Side-chain replacements in a minibinder against General stress protein 26

The starting design was a 90-residue minibinder that laid its third helix, with support from its fourth, against a largely helical surface of General stress protein 26 from Rhodocyclus tenuis. None of these binders was made or assayed, and all structures and binding effects are predictions.

Target sequence: MSYEEHLDEVTTLITEIYDVADDAAIRMVMRAQDEEFFSGHDDDPSICTLERAHEDARLVFRKYGK

Starting binder sequence: GESLLELLDEEELRKLLKKKDKQLAIIIFFRFKRYFKQFEENEGNPEEIIKIFKRFQKFQRDLEEAFPELRSFVEKLYEKILEKYRDILQ

The two are predicted to dock like this:
């Protein structure tokens, strides 16, 4: 999937797994991007997979979900 | 008859969020797109349309609270949803 589609999938998974409102999940993902969590994804879209999105969602929520 | 997806204008959304990151506008655009796909995929199932609409209403309210500059954009899309599914949602 594309980089932007990956960010959307991570956002969706955060809302579904952790029962988080859309706006909060969006903010978490934007903070993660600002801190270069997704810089490798932007450079190499082949790592933008559904399996990776699940891992990314857990890590983003853990790191930025406060 | 246009699809709901044709009503989504990414450029309009970007202009309304001009002080924000481009990626923010794209993610919000994809969130609307996901809801609109759910509506269209479930048009034959009134019970699902009602469930999707309730989630969309919450998203709309949360989004308007977080980004008041989007109120007119969001309300326009809300009215289109009501118009399209009027027989179910009334």
């Amino acid at each position: 999937m594309s980089y932007e589609e990956h960010l959307d999938e991570v956002t969706t998974l955060i809302t579904e797994i952790y029962d988080v409102a859309d706006d909060a999940a969006i903010r978490m993902v934007m903070r993660a991007q600002d801190e270069e969590f997704f810089s490798g994804h932007d450079d190499d879209p082949s790592i933008c997979t559904l399996e990776r999105a699940h891992e990314d969602a857990r890590l983003v929520f853990r790191k930025y979900g406060k | 008859g246009e699809s709901l997806l044709e009503l989504l204008d990414e450029e309009e959304l970007r202009k309304l969020l001009k002080k924000k990151d481009k990626q923010l506008a794209i993610i919000i655009f994809f969130r609307f797109k996901r809801y609109f796909k759910q509506f269209e995929e479930n048009e034959g199932n009134p019970e699902e349309i009602i469930k999707i609409f309730k989630r969309f209403q919450k998203f709309q309210r949360d989004l308007e609270e977080a980004f008041p500059e989007l109120r007119s954009f969001v309300e326009k899309l809300y009215e289109k949803i009501l118009e399209k599914y009027r027989d179910i949602l009334q």

Binder residues Gln23, Leu24 and Ile27 covered a hydrophobic patch formed by target Leu7, Ile26 and Met30. Further along the helix, binder Arg31, Arg34 and Tyr35 faced the target's acidic Asp8, Glu9 and Asp22. Each round modified the incumbent, the best design up to that point.

In round 1, R34D gave a poorer predicted binder. The arginine had formed salt bridges with target Asp8 and Glu9 and a hydrogen bond to Thr12. The variant could not be placed reliably, plausibly because a carboxylate now faced two others.

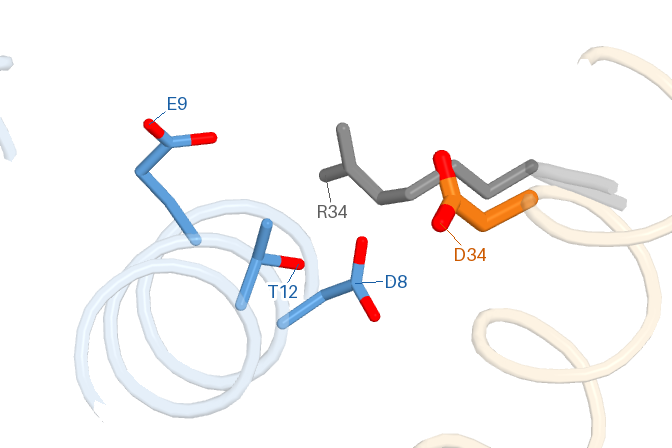
R34D beside target Asp8, Glu9 and Thr12, with the old side chain gray, the new one orange and target residues blue. Each close-up shows one of several predicted models, with close polar atoms joined by dashes; some don't hold up in repeat predictions, and the text doesn't count them.

Round 2 tried Y35D, which was expected to reduce affinity. The tyrosine had hydrogen-bonded to target Asp22, whereas aspartate is shorter and would probably repel that partner. No dependable binding mode emerged.

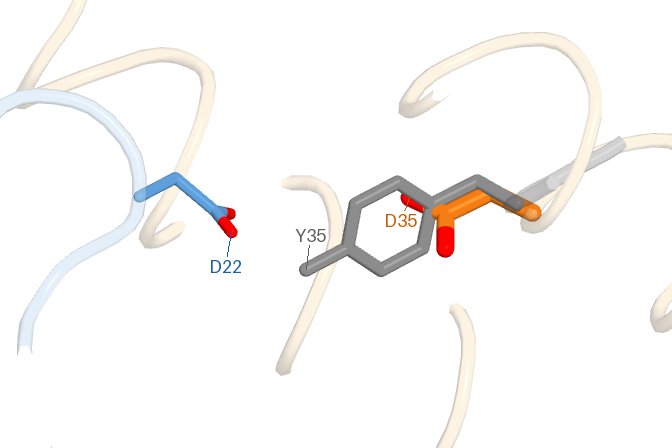
Y35D near target Asp22, with the variant laid onto the earlier design's pose.

D21E/F30V, in round 3, also lowered predicted affinity. Binder Asp21 had sat near the like-charged target Asp34, while binder Phe30 had rested against target Glu4, Glu5 and Asp8. Glutamate keeps the charge and valine offers less surface, but the variant's placement was uncertain and neither replacement could be blamed alone.

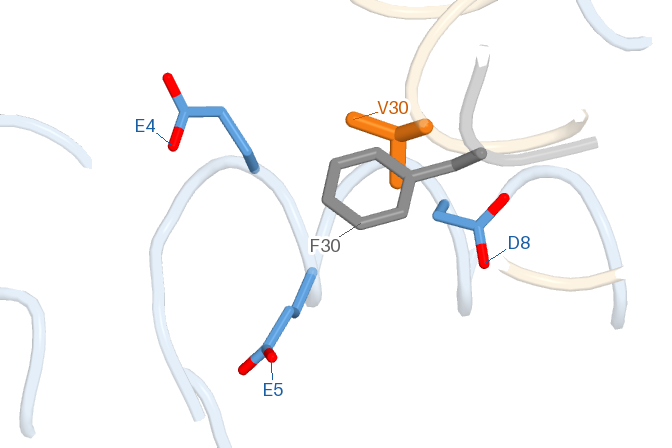
F30V beside target Glu4, Glu5 and Asp8.

Round 4 introduced R31K, and predicted binding weakened. The arginine had bridged target Asp8 and Asp22 while hydrogen-bonding to Thr12. Lysine retained the charge yet yielded no reliable pose, suggesting that the broad guanidinium group was needed to engage several partners at once.

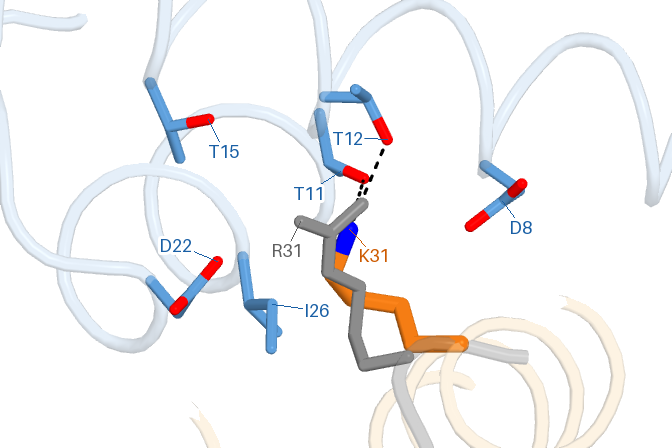
R31K among target Asp8, Thr12, Asp22 and their neighbours.

In round 5, K20Y was expected to enhance affinity greatly, and the variant became the incumbent. Neither residue at this loop position made steady contact with the target. Elsewhere, binder Gln23 gained contact with target Tyr3, and binder Ile27 lost contact with target Met30. These small changes did not explain the gain.

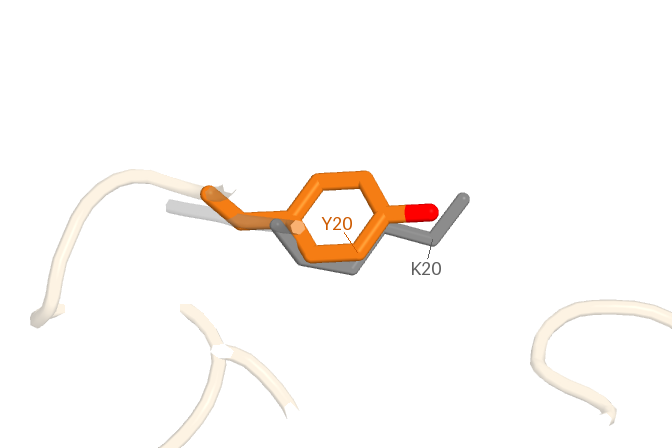
K20Y, with no target residue near enough to be drawn.

Round 6 added D21L/D62Y to the new incumbent and produced a far poorer predicted binder. Binder Asp21 had hydrogen-bonded to target Gln33, and binder Asp62 had lain against target Asp23. Although both replacements removed a charge close to a target carboxylate, the complex could no longer be modelled with confidence. The lost hydrogen bond or the added bulk may have been responsible.

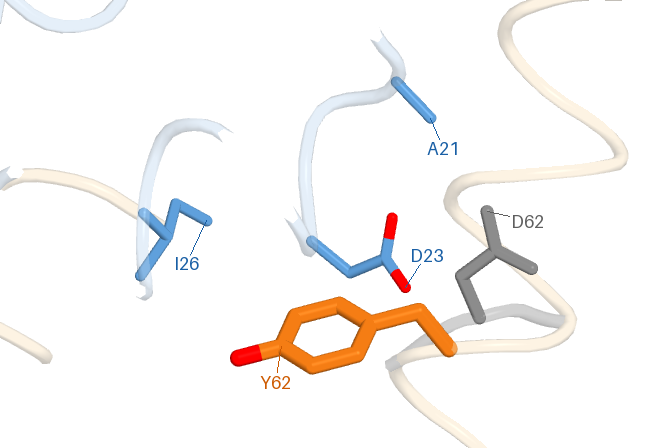
D62Y beside target Ala21, Asp23 and Ile26.

Predicted affinity fell sharply with Q23A in round 7. The glutamine had touched target Tyr3, Leu7, Met30 and Gln33 and hydrogen-bonded to Glu4 and Gln33. Alanine reached only Met30, so this end of the binder helix apparently lost both packing and polar anchoring.

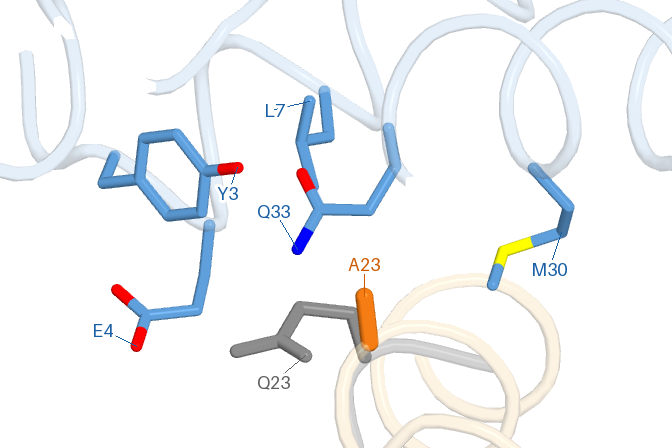
Q23A among target Tyr3, Glu4, Leu7, Met30 and Gln33.

Round 8, R34K/A66W, left expected affinity essentially unchanged, and the incumbent stayed. Lysine kept the salt bridge to target Asp8 and the packing against Thr12, but lost the Glu9 bridge and the Thr12 hydrogen bond. Tryptophan lay against target Asp23, Ile26 and Arg27, where alanine had only grazed Arg27. A loss and a gain may have cancelled, though neither was examined alone.

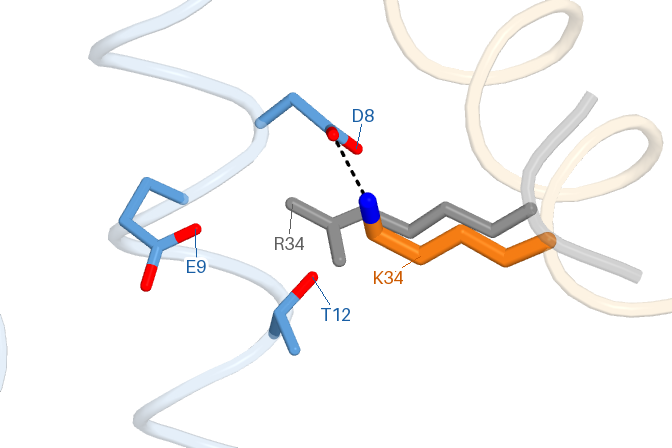
R34K beside target Asp8, Glu9 and Thr12.

The I26Q variant of round 9 was a much poorer predicted binder. The binder's isoleucine had packed against target Glu4, which glutamine scarcely reached. Hydrogen bonds from binder Asp21 to target Gln33 and from binder Gln23 to target Glu4 also disappeared. New contacts from binder Asp62 to target Ala21 and Asp22 evidently did not compensate.

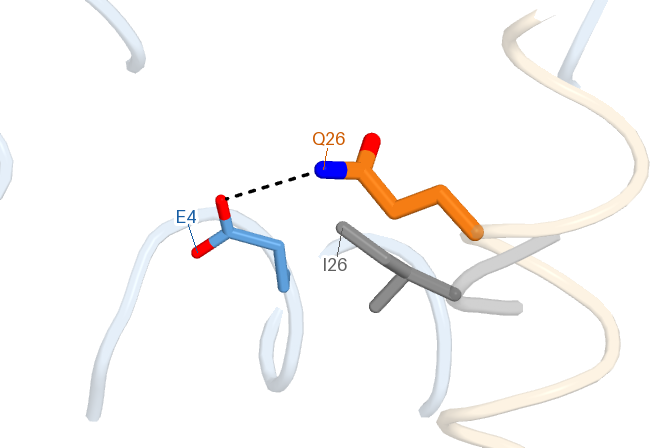
I26Q beside target Glu4.

Round 10 brought I27L, which was expected to enhance affinity and was carried forward. Isoleucine had contacted target Leu7 and Ile26; leucine kept both and added Asp8, Val29 and Met30. Moving the branch point outward probably fitted the hydrophobic patch better, even though binder Gln23 lost its links to target Tyr3 and Glu4.

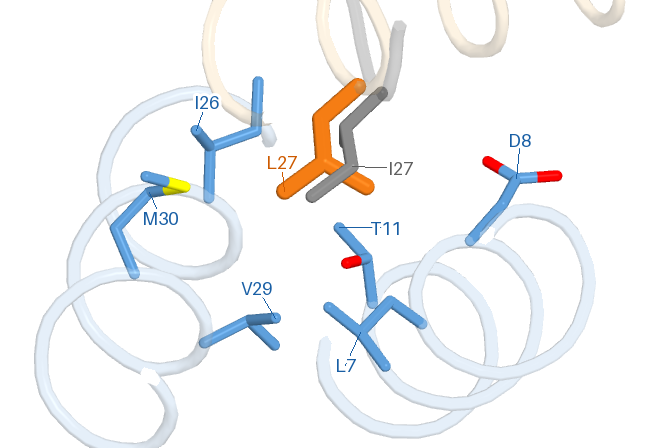
I27L among target Leu7, Asp8, Ile26, Val29 and Met30.

With L24E in round 11, predicted affinity dropped steeply. Both side chains rested on target Met30, but the variant lost the hydrogen bond from binder Asp21 to target Gln33 and the contact of binder Leu27 with target Asp8. Holding a carboxylate against a nonpolar methionine probably carried a desolvation cost.

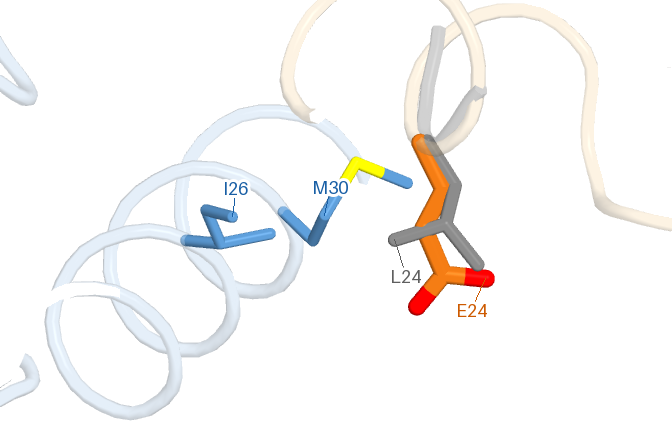
L24E beside target Ile26 and Met30.

Round 12 made the replacement D62E and gave a poorer predicted binder. Aspartate and glutamate both lay against target Asp23, so the contacts offered no clear explanation.

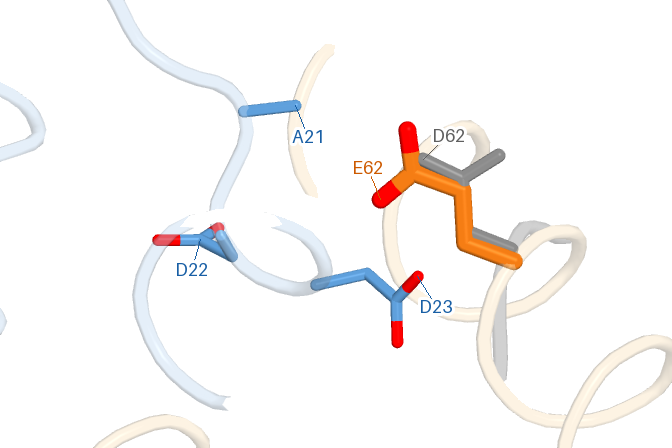
D62E beside target Ala21, Asp22 and Asp23.

In round 13, Q23L/R55V was expected to reduce affinity. Leucine preserved the glutamine's packing against target Leu7, Met30 and Gln33, while valine gave up the salt bridge from binder Arg55 to target Asp22. Binder Asp21 also lost its hold on target Met30 and Gln33. The missing polar interactions were a plausible cause, but the two replacements were not separated.

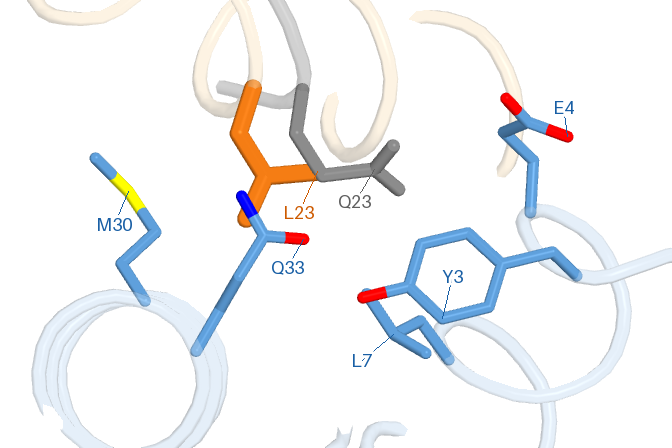
Q23L among target Tyr3, Glu4, Leu7, Met30 and Gln33.

F30L/F67Y yielded a better predicted binder in round 14 and became the incumbent. Leucine kept the phenylalanine's contact with target Asp8 but not Glu4, and the new tyrosine only brushed target Asp23 and Arg27. Binder Gln23 regained target Tyr3 and its hydrogen bonds to Glu4 and Gln33, while binder Leu27 lost target Val29 and Met30. The restored bonds may account for the gain, which could be credited only to the pair.

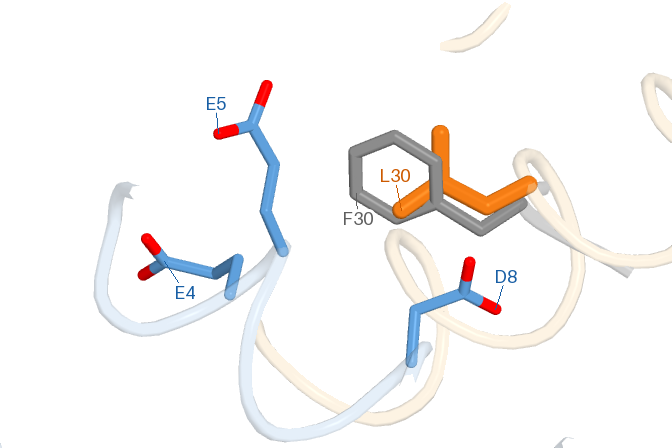
F30L beside target Glu4, Glu5 and Asp8.

Round 15 applied I26P/R31Y, with a large expected loss of affinity. Tyrosine hydrogen-bonded to target Thr11 and reached Ile26 and Met30, but the arginine's salt bridges to target Asp8 and Asp22 vanished and the binder shifted position. Proline still touched target Glu4, although it lacks the backbone NH that supports a helix. Either change could have been damaging.

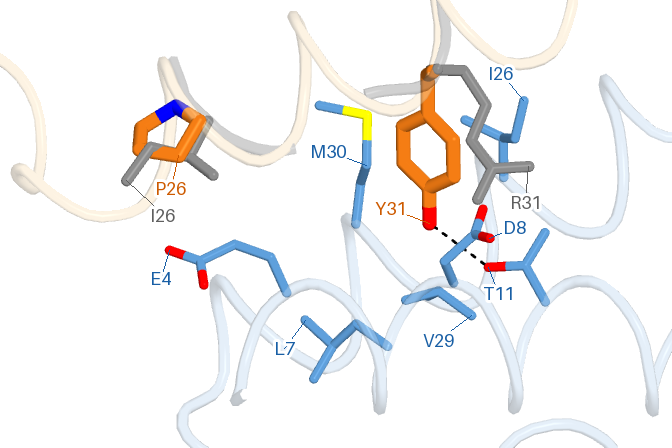
I26P/R31Y near target Glu4, Asp8, Thr11, Ile26 and Met30, with the old binder laid onto the new pose.

Round 16 repeated L24E on the updated incumbent, again giving a far poorer predicted binder. Contact with target Met30 persisted, but binder Gln23 lost its hydrogen bond to target Gln33, and binder Phe59 lost contact with target Asp23 and Ile26. The same result in two backgrounds suggested that this site suited a nonpolar side chain much better than an acid.

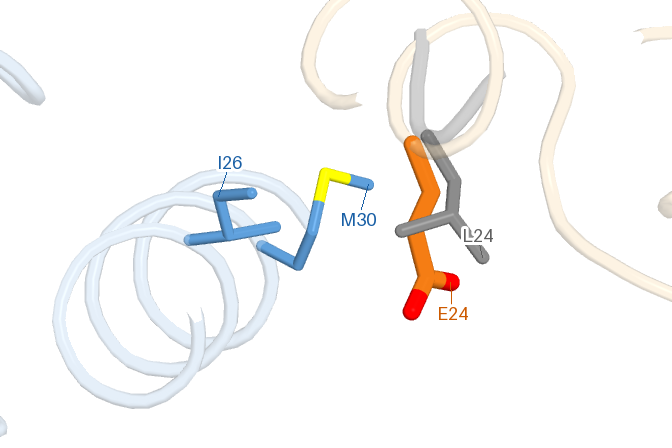
L24E next to target Ile26 and Met30.

The best design overall came from round 14. It carried K20Y/I27L/F30L/F67Y and was a far better predicted binder than the start, with a confidently modelled interface.

Final binder sequence: GESLLELLDEEELRKLLKKYDKQLAILIFLRFKRYFKQFEENEGNPEEIIKIFKRFQKFQRDLEEAYPELRSFVEKLYEKILEKYRDILQ

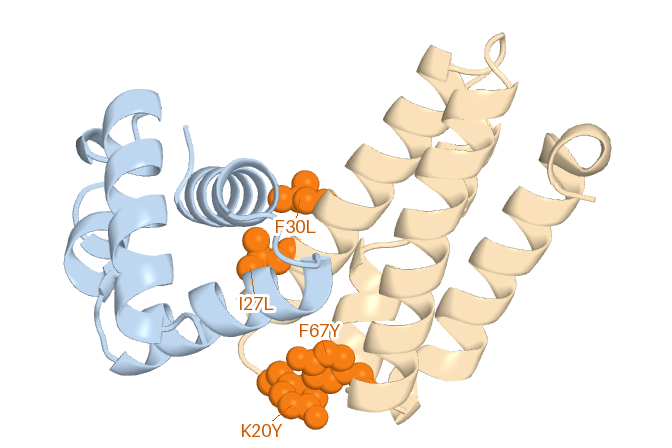
The final complex, with the target pale blue, the binder pale orange and side chains that differ from the start as orange spheres.

Taken together, the predictions favored a binder helix with basic and hydrogen-bonding groups at one end and nonpolar packing at the other. Binder Arg31, Arg34 and Tyr35 served the target's acidic Asp8, Glu9 and Asp22. Lysine did not substitute at binder position 31, and was tolerated at 34 in the company of A66W. Over the target's Leu7, Ile26 and Met30, the favored binder residues were Leu24 and Leu27, flanked by Ile26 for packing and Gln23 for both packing and hydrogen bonds. Binder Tyr20 was strongly favored without an evident contact, and Leu30 and Tyr67 were favored as a pair. The predictions argued against acids at binder positions 24, 34 and 35, truncation at 23, glutamine at 26 and a longer acid at 62.